The site on this target, 3-dehydroquinate dehydratase from the TACK group, mixes greasy side chains with charged ones and exposed backbone. A binder must cover the nonpolar parts without stranding polar groups away from water. All structures and effects here come from computer prediction, and real binding may differ.

Target: MERAFKMGADLVELRVDLIWDELPSADSLSSLISGFNDRVIITYRSRAHGGKGESQDVEWLRSVSKICGYVDVEYENSRIGIGNAIFSWHDPSGTPSYEELLSISEELLSLGGIAKIVTYARDEREAYRVLSLYKLEHRRRLVAFSMGERGSFSRRLSAALGSPLIYSYLGKAAAEGQISLDEAVLLKELLS

Starting 64-residue minibinder: MVKLEPTKNPKLAYEYIKNVMGPVSRVLSDIKSKSGDPEVVRDLSRILDTLDEVKEYFKRLAEQ

A model of the two together, with the target as the first chain:
């Protein structure tokens, strides 16, 4: 965690579903991230959204929201009413229609936080569909891109289109289409 | 993860959008013009429109 910040990262995502077999308490997580709390995103990604976790527990989300910078709240739980949420929706196996994606994005954006939409692109066309969601009026409020080898360009283009965040990796690429931390820092310097 | 915050240097941001994203927009326009897929044409048109709006946004900021 400290090493990523020394290399220029602004935030670090802790994928709780990938690290723990059983859900850790908020107190245990607070101890683990002590000194970096406001720069940590706590994410428990359910299987339905492409992770390894069970359905998100609303009370657990509330408890961890108090000890980190942001908590990822999946679409189904978006009525939770916390102020530091990233409201997220994922299709880990494909990309729905533009109309469906637009409806989801508008709903998530209406919640006042950051909206996040991630799909799996089987080809470049599906990544174009996701990137077409960006509008100037939503600048820095929407994170939308595609996973998959054919959608990897969408992370870079999302920054120019208005994304508040660039997801990156440290060392080896952990997921298809991730960009390196060095590249993300360069984009930040150029676009900020 | 890198957080993209509001622009502190709008003249540099405008130069980046104009000089670096210009070639990207030309590539996307070429893909659009060669595509026979109406969905690709529609989606790329939206993307190109948004890039133009972002360019104009930074131009306005640079002129303040």
């Amino acid at each position: 965690m400290e090493r990523a910040f020394k290399m220029g990262a602004d935030l670090v995502e802790l994928r709780v579903d990938l690290i723990w077999d059983e859900l850790p308490s908020a107190d245990s997580l607070s101890s683990l991230i002590s000194g970096f709390n406001d720069r940590v995103i706590i994410t428990y990604r359910s299987r339905a959204h492409g992770g390894k976790g069970e359905s998100q527990d609303v009370e657990w989300l509330r408890s961890v929201s108090k000890i980190c910078g942001y908590v990822d709240v999946e679409y189904e739980n978006s009525r939770i009413g916390i102020g530091n949420a990233i409201f997220s929706w994922h299709d880990p196996s494909g990309t729905p229609s533009y109309e469906e994606l637009l409806s989801i994005s508008e709903e998530l954006l209406s919640l006042g936080g950051i909206a996040k939409i991630v799909t799996y692109a089987r080809d470049e066309r599906e990544a174009y569909r996701v990137l077409s969601l960006y509008k100037l009026e939503h600048r820095r409020r929407l994170v939308a891109f595609s996973m998959g080898e054919r959608g990897s360009f969408s992370r870079r283009l999302s920054a120019a289109l208005g994304s508040p965040l660039i997801y990156s990796y440290l060392g080896k690429a952990a997921a298809e289409g991730q960009i390196s931390l060095d590249e993300a820092v360069l984009l930040k310097e150029l676009l900020s | 993860m890198v957080k993209l915050e509001p622009t502190k240097n709008p003249k540099l941001a405008y130069e980046y959008i104009k000089n670096v994203m210009g070639p990207v927009s030309r590539v996307l326009s070429d893909i659009k013009s060669k595509s026979g897929d109406p969905e690709v044409v529609r989606d790329l048109s939206r993307i190109l429109d948004t890039l133009d709006e972002v360019k104009e946004y930074f131009k306005r900021l640079a002129e303040q």

Each variant is compared with the reference, the best design up to that point.

What follows from P6G+T7V, in the binder's opening loop? This variant is expected to be a stronger binder and becomes the reference. Both new residues only graze the target, around S192, but binder K3 gains a hydrogen bond to target Y70, and binder L4 now rests against target S192. Trading rigid proline for flexible glycine may let the loop settle, though neither change is tested alone.

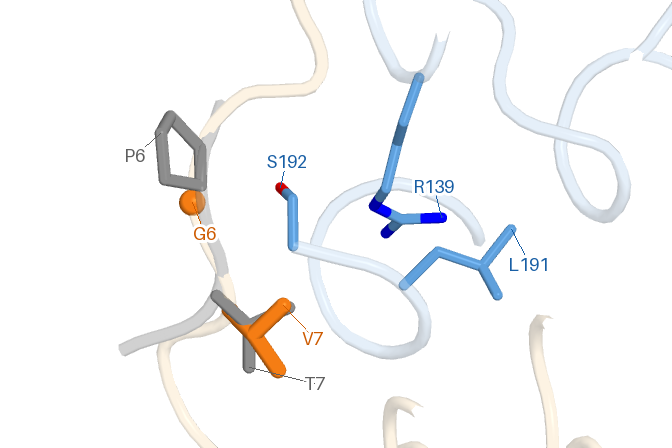
P6G+T7V near target R139, L191 and S192, with old side chains gray, new ones orange and target residues blue. These views use one predicted model apiece and draw its polar contacts as dashes; the text counts only contacts that most of the models share.

How does K3R, in the same loop, compare? Predicted binding holds level, so the reference stays. Arginine keeps the positive charge and the contacts with target D10 and L165, but lacks lysine's hydrogen bond to Y70, which therefore seems dispensable.

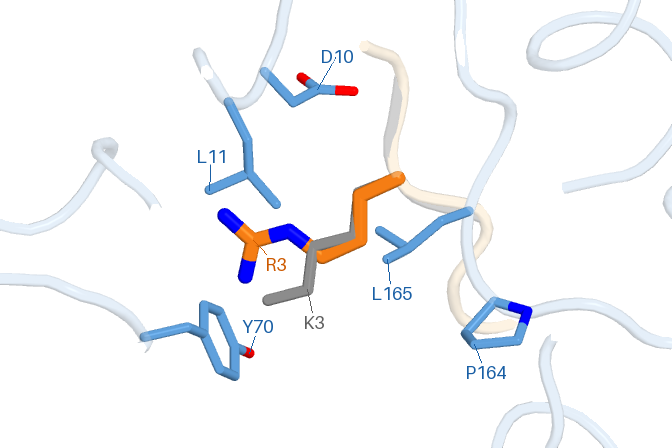
K3R beside target D10, L11, Y70, P164 and L165.

What about shortening a loop acid with E5D? The variant is expected to bind about as well, and is not kept. Either acid merely brushes target R140 and S192, so its length probably matters little.

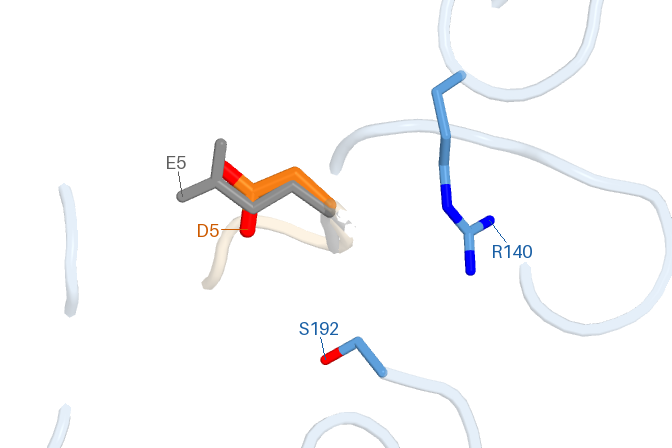
E5D with target R140 and S192.

What does R42Y do in the binder's second helix? It leaves expected binding about the same and is set aside. The arginine skims target Y98, and the tyrosine finds no lasting partner, so little contact is at stake.

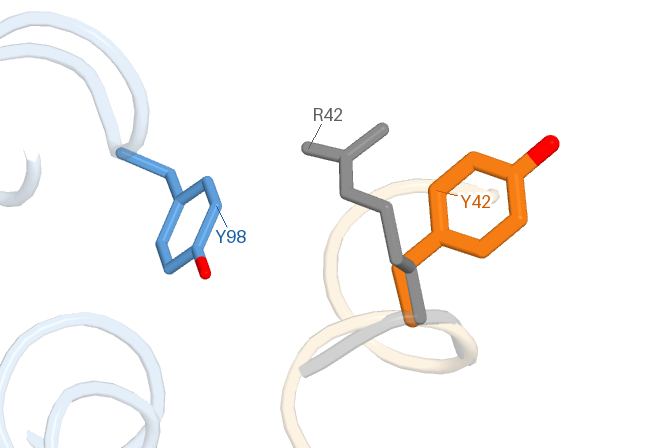
R42Y with target Y98.

Back in the loop, what comes of L4N? The variant is predicted to match the reference, which stays. Leucine nestles among target A159, P164 and I166 and makes backbone hydrogen bonds to R140 and P164. Polar asparagine holds none of this, and binder M1 loses its bonds to target D10 and L11. Binder I47 and L51 gain nonpolar contacts that may compensate, but the contacts do not fully explain the tie.

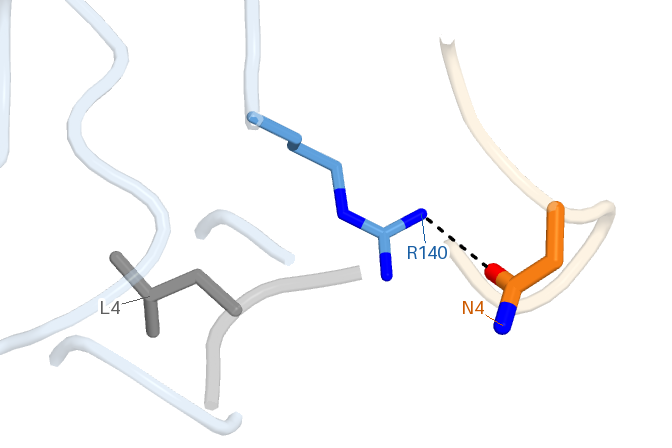
L4N near target R140, with the old binder laid onto the new pose.

How does the second helix take V54W? No real difference in binding is expected, and valine stays. Where valine hardly reaches the target, tryptophan lies against L136, R140, L161 and G162 and hydrogen-bonds to the L161 backbone. Binder L4 and F58 lose contacts, however, which may cancel the gain.

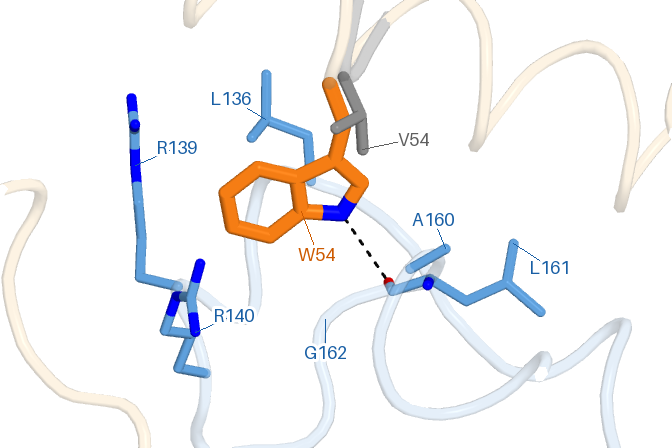
V54W among target L136, R139, R140, A160, L161 and G162.

And L51Y, a turn earlier? This too is expected to be a comparable binder, and is not adopted. Leucine sits against target L161, while the larger, more polar tyrosine only grazes it, apparently at little cost.

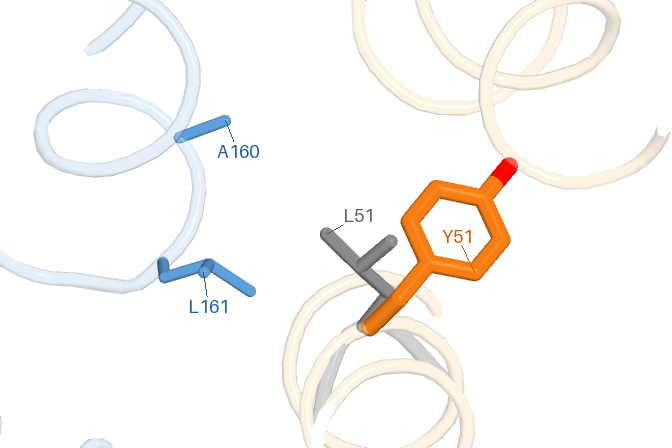
L51Y beside target A160 and L161.

What happens with L4Q? Predicted strength is essentially unchanged, and the reference stands. Like asparagine, glutamine gives up leucine's contacts and loosens binder M1, while binder L51 gains target L157 and A160. The helix may again be making up for the loop.

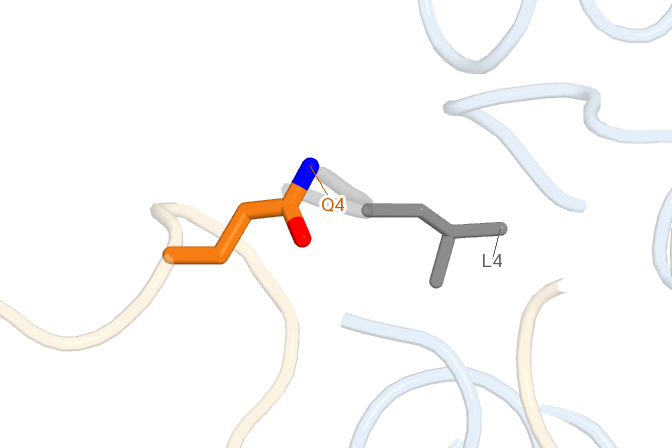
L4Q, with the old binder laid onto the new pose and no target residue close enough to draw.

What is the effect of D43E, in the second helix? The variant is expected to be a weaker binder and is dropped. Aspartate fits against target Y128, R129 and S132. The longer glutamate leaves S132 and forms salt bridges with R125 and R129, but binder E39 loses its own bridge to R129, and binder V40 loses target Y128. The new charge pairs seem not to repay what they displace.

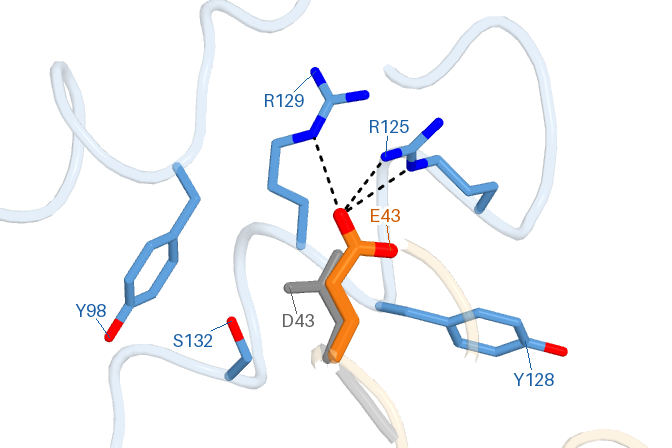
D43E among target Y98, R125, Y128, R129 and S132.

What do two tyrosines in that helix, R46Y+F58Y, bring? A stronger binder is expected, and it becomes the reference. Binder Y46 lies against target Y98 and S132, as arginine did, without bringing positive charge near target R129. Binder Y58 keeps phenylalanine's contact with target R139 and adds hydrogen bonds to R139, R140 and the L191 backbone. Either change could be responsible.

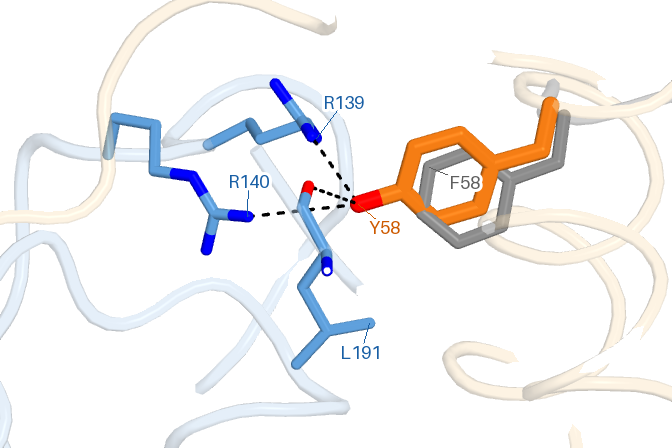
F58Y with target R139, R140 and L191.

Where does P23M, in the first helix, lead? It is expected to give a stronger binder and joins the reference. Neither residue holds on to the target, so the effect is probably indirect. Removing proline may relax the helix: binder I47 and L51 gain target L161 and A160, while binder M21 leaves A160 and binder E39 loses its bridge to target R129.

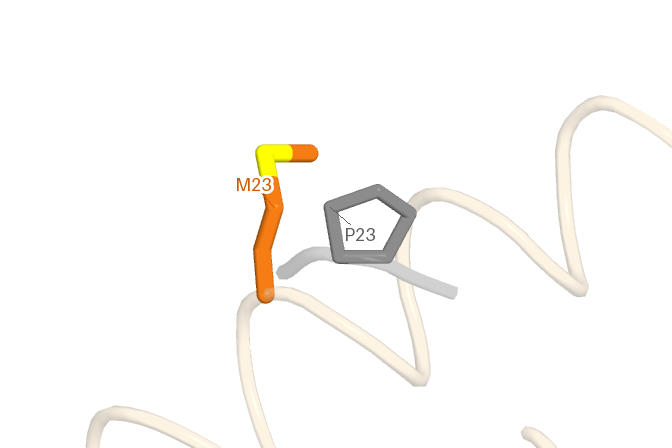
P23M, with no target residue close enough to draw.

How does V2H+Y58D fare? The variant is expected to be a far weaker binder and is discarded. Histidine keeps valine's backbone bond to target I166 but no longer nestles against that residue, touching L181 instead. Aspartate loses tyrosine's hydrogen bonds and scarcely reaches target R139, despite their opposite charges. The loss cannot be assigned to either change alone.

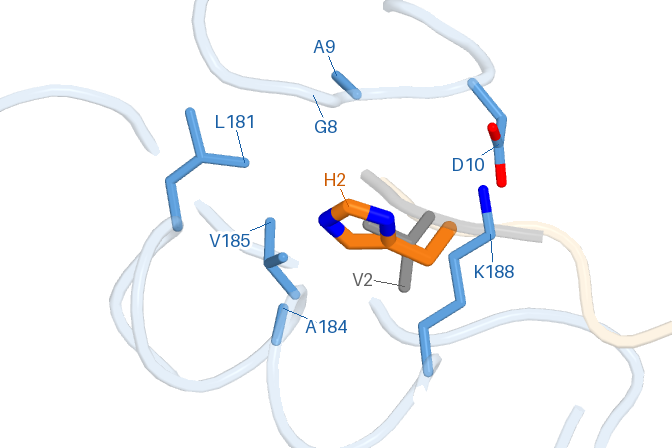
V2H among target G8, A9, D10, L181, A184, V185 and K188.

What about M1E+E5Y, both in the opening loop? A far weaker binder is expected, so neither is kept. Methionine tucks among target L11, I41, L165 and Y167, with backbone bonds to D10 and L11. Glutamate makes none of these contacts, and binder V2 loses its bond to target I166, while position 5 stays peripheral. A charge would suit that greasy pocket poorly, though the pairing leaves the cause uncertain.

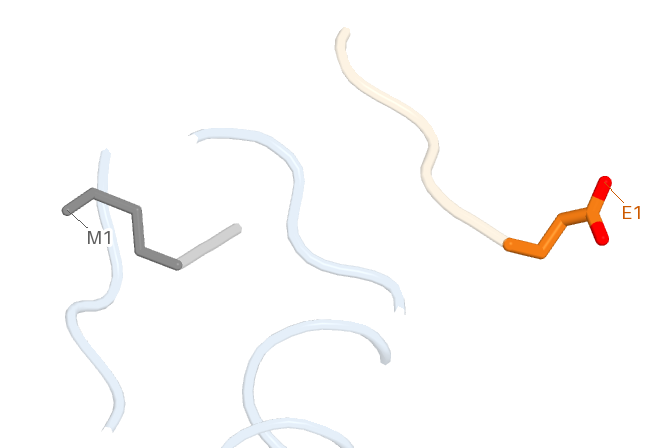
M1E, with the old binder laid onto the new pose and no target residue close enough to draw.

What results from G6F? This variant is expected to be a weaker binder, and glycine remains. The ring only skims target L191 and S192. Binder L4 loses target S192, and binder Y58 lies less closely against target R139, despite gaining a bond to R140. The loop may need glycine's small size or flexibility.

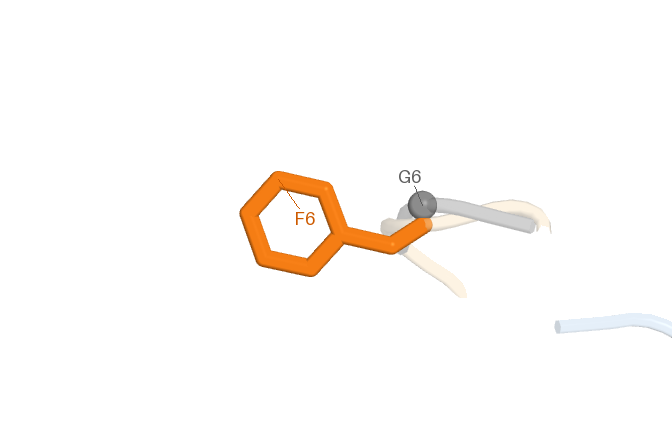
G6F, with no target residue close enough to draw.

How does Y58L compare? It is expected to be an equivalent binder, and tyrosine stays. Leucine loses the hydrogen bonds to target R139 and L191, while binder E5 gains a backbone bond to target S192. Tyrosine's bonds thus seem optional, and their loss alone is unlikely to explain V2H+Y58D.

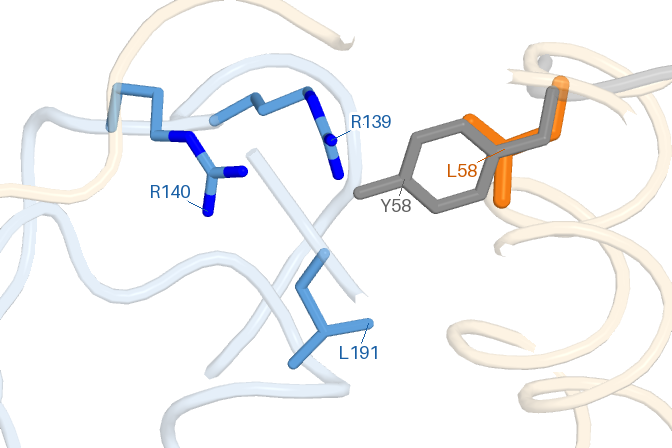
Y58L with target R139, R140 and L191.

What does M1W do? It is expected to make a far weaker binder and is not kept. Tryptophan preserves the backbone bonds to target D10 and L11 and reaches K116 and V143, but no longer fits against L11. Binder V2 also loses side-chain contact with target I166 and V185. The rigid ring is probably too bulky to fit without disturbing its neighbor.

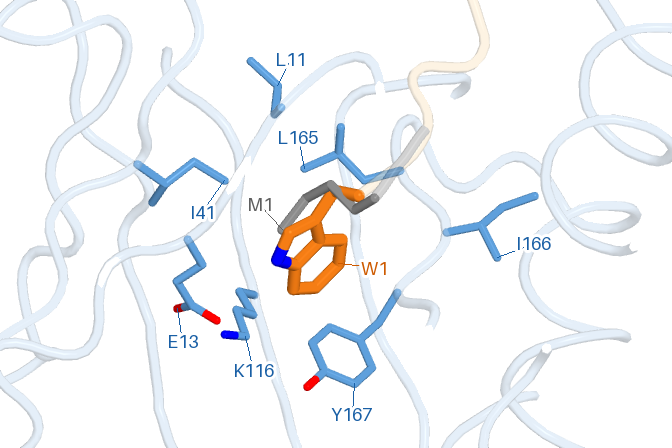
M1W among target L11, E13, I41, K116, L165, I166 and Y167.

The best design overall carries P6G+T7V+P23M+R46Y+F58Y and is expected to be a far stronger binder than the start, with a confidently predicted interface.

Final sequence: MVKLEGVKNPKLAYEYIKNVMGMVSRVLSDIKSKSGDPEVVRDLSYILDTLDEVKEYYKRLAEQ

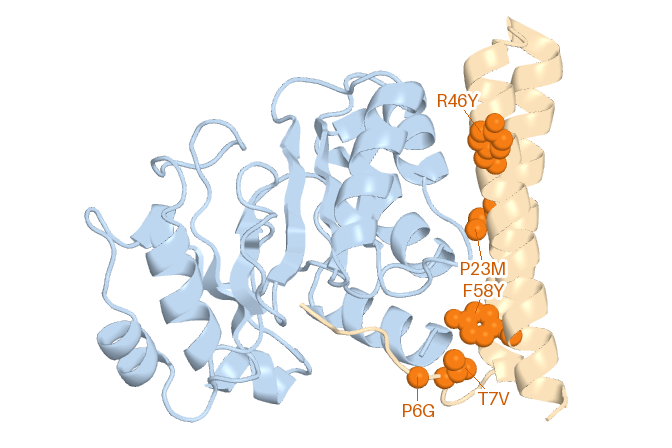
The final complex, with the target pale blue, the binder pale orange and side chains that differ from the start as orange spheres.

The predictions favor a binder that holds this target with both a loop and a helix. In the loop, they favor slim, nonpolar methionine at position 1, among target L11, I41, L165 and Y167, and glycine at 6. Valine at 2, paired with the target I166 backbone, is the safer choice. Leucine at 4 makes extensive contact, yet asparagine and glutamine are tolerated.

Along the second helix, binder V40, L44, I47 and L51 cover the nonpolar surface from target Y128 to L161, and short aspartate is preferred at 43. Tyrosines at 46 and 58 are favored as a pair, although leucine also serves at 58. In the first helix, methionine is preferred to proline at 23.

The predictions argue against bulky rings at 1 and 6, glutamate at 43, and the combinations M1E+E5Y and V2H+Y58D. Added contacts or salt bridges offer no expected benefit in these variants when they come at the expense of a neighbor's fit.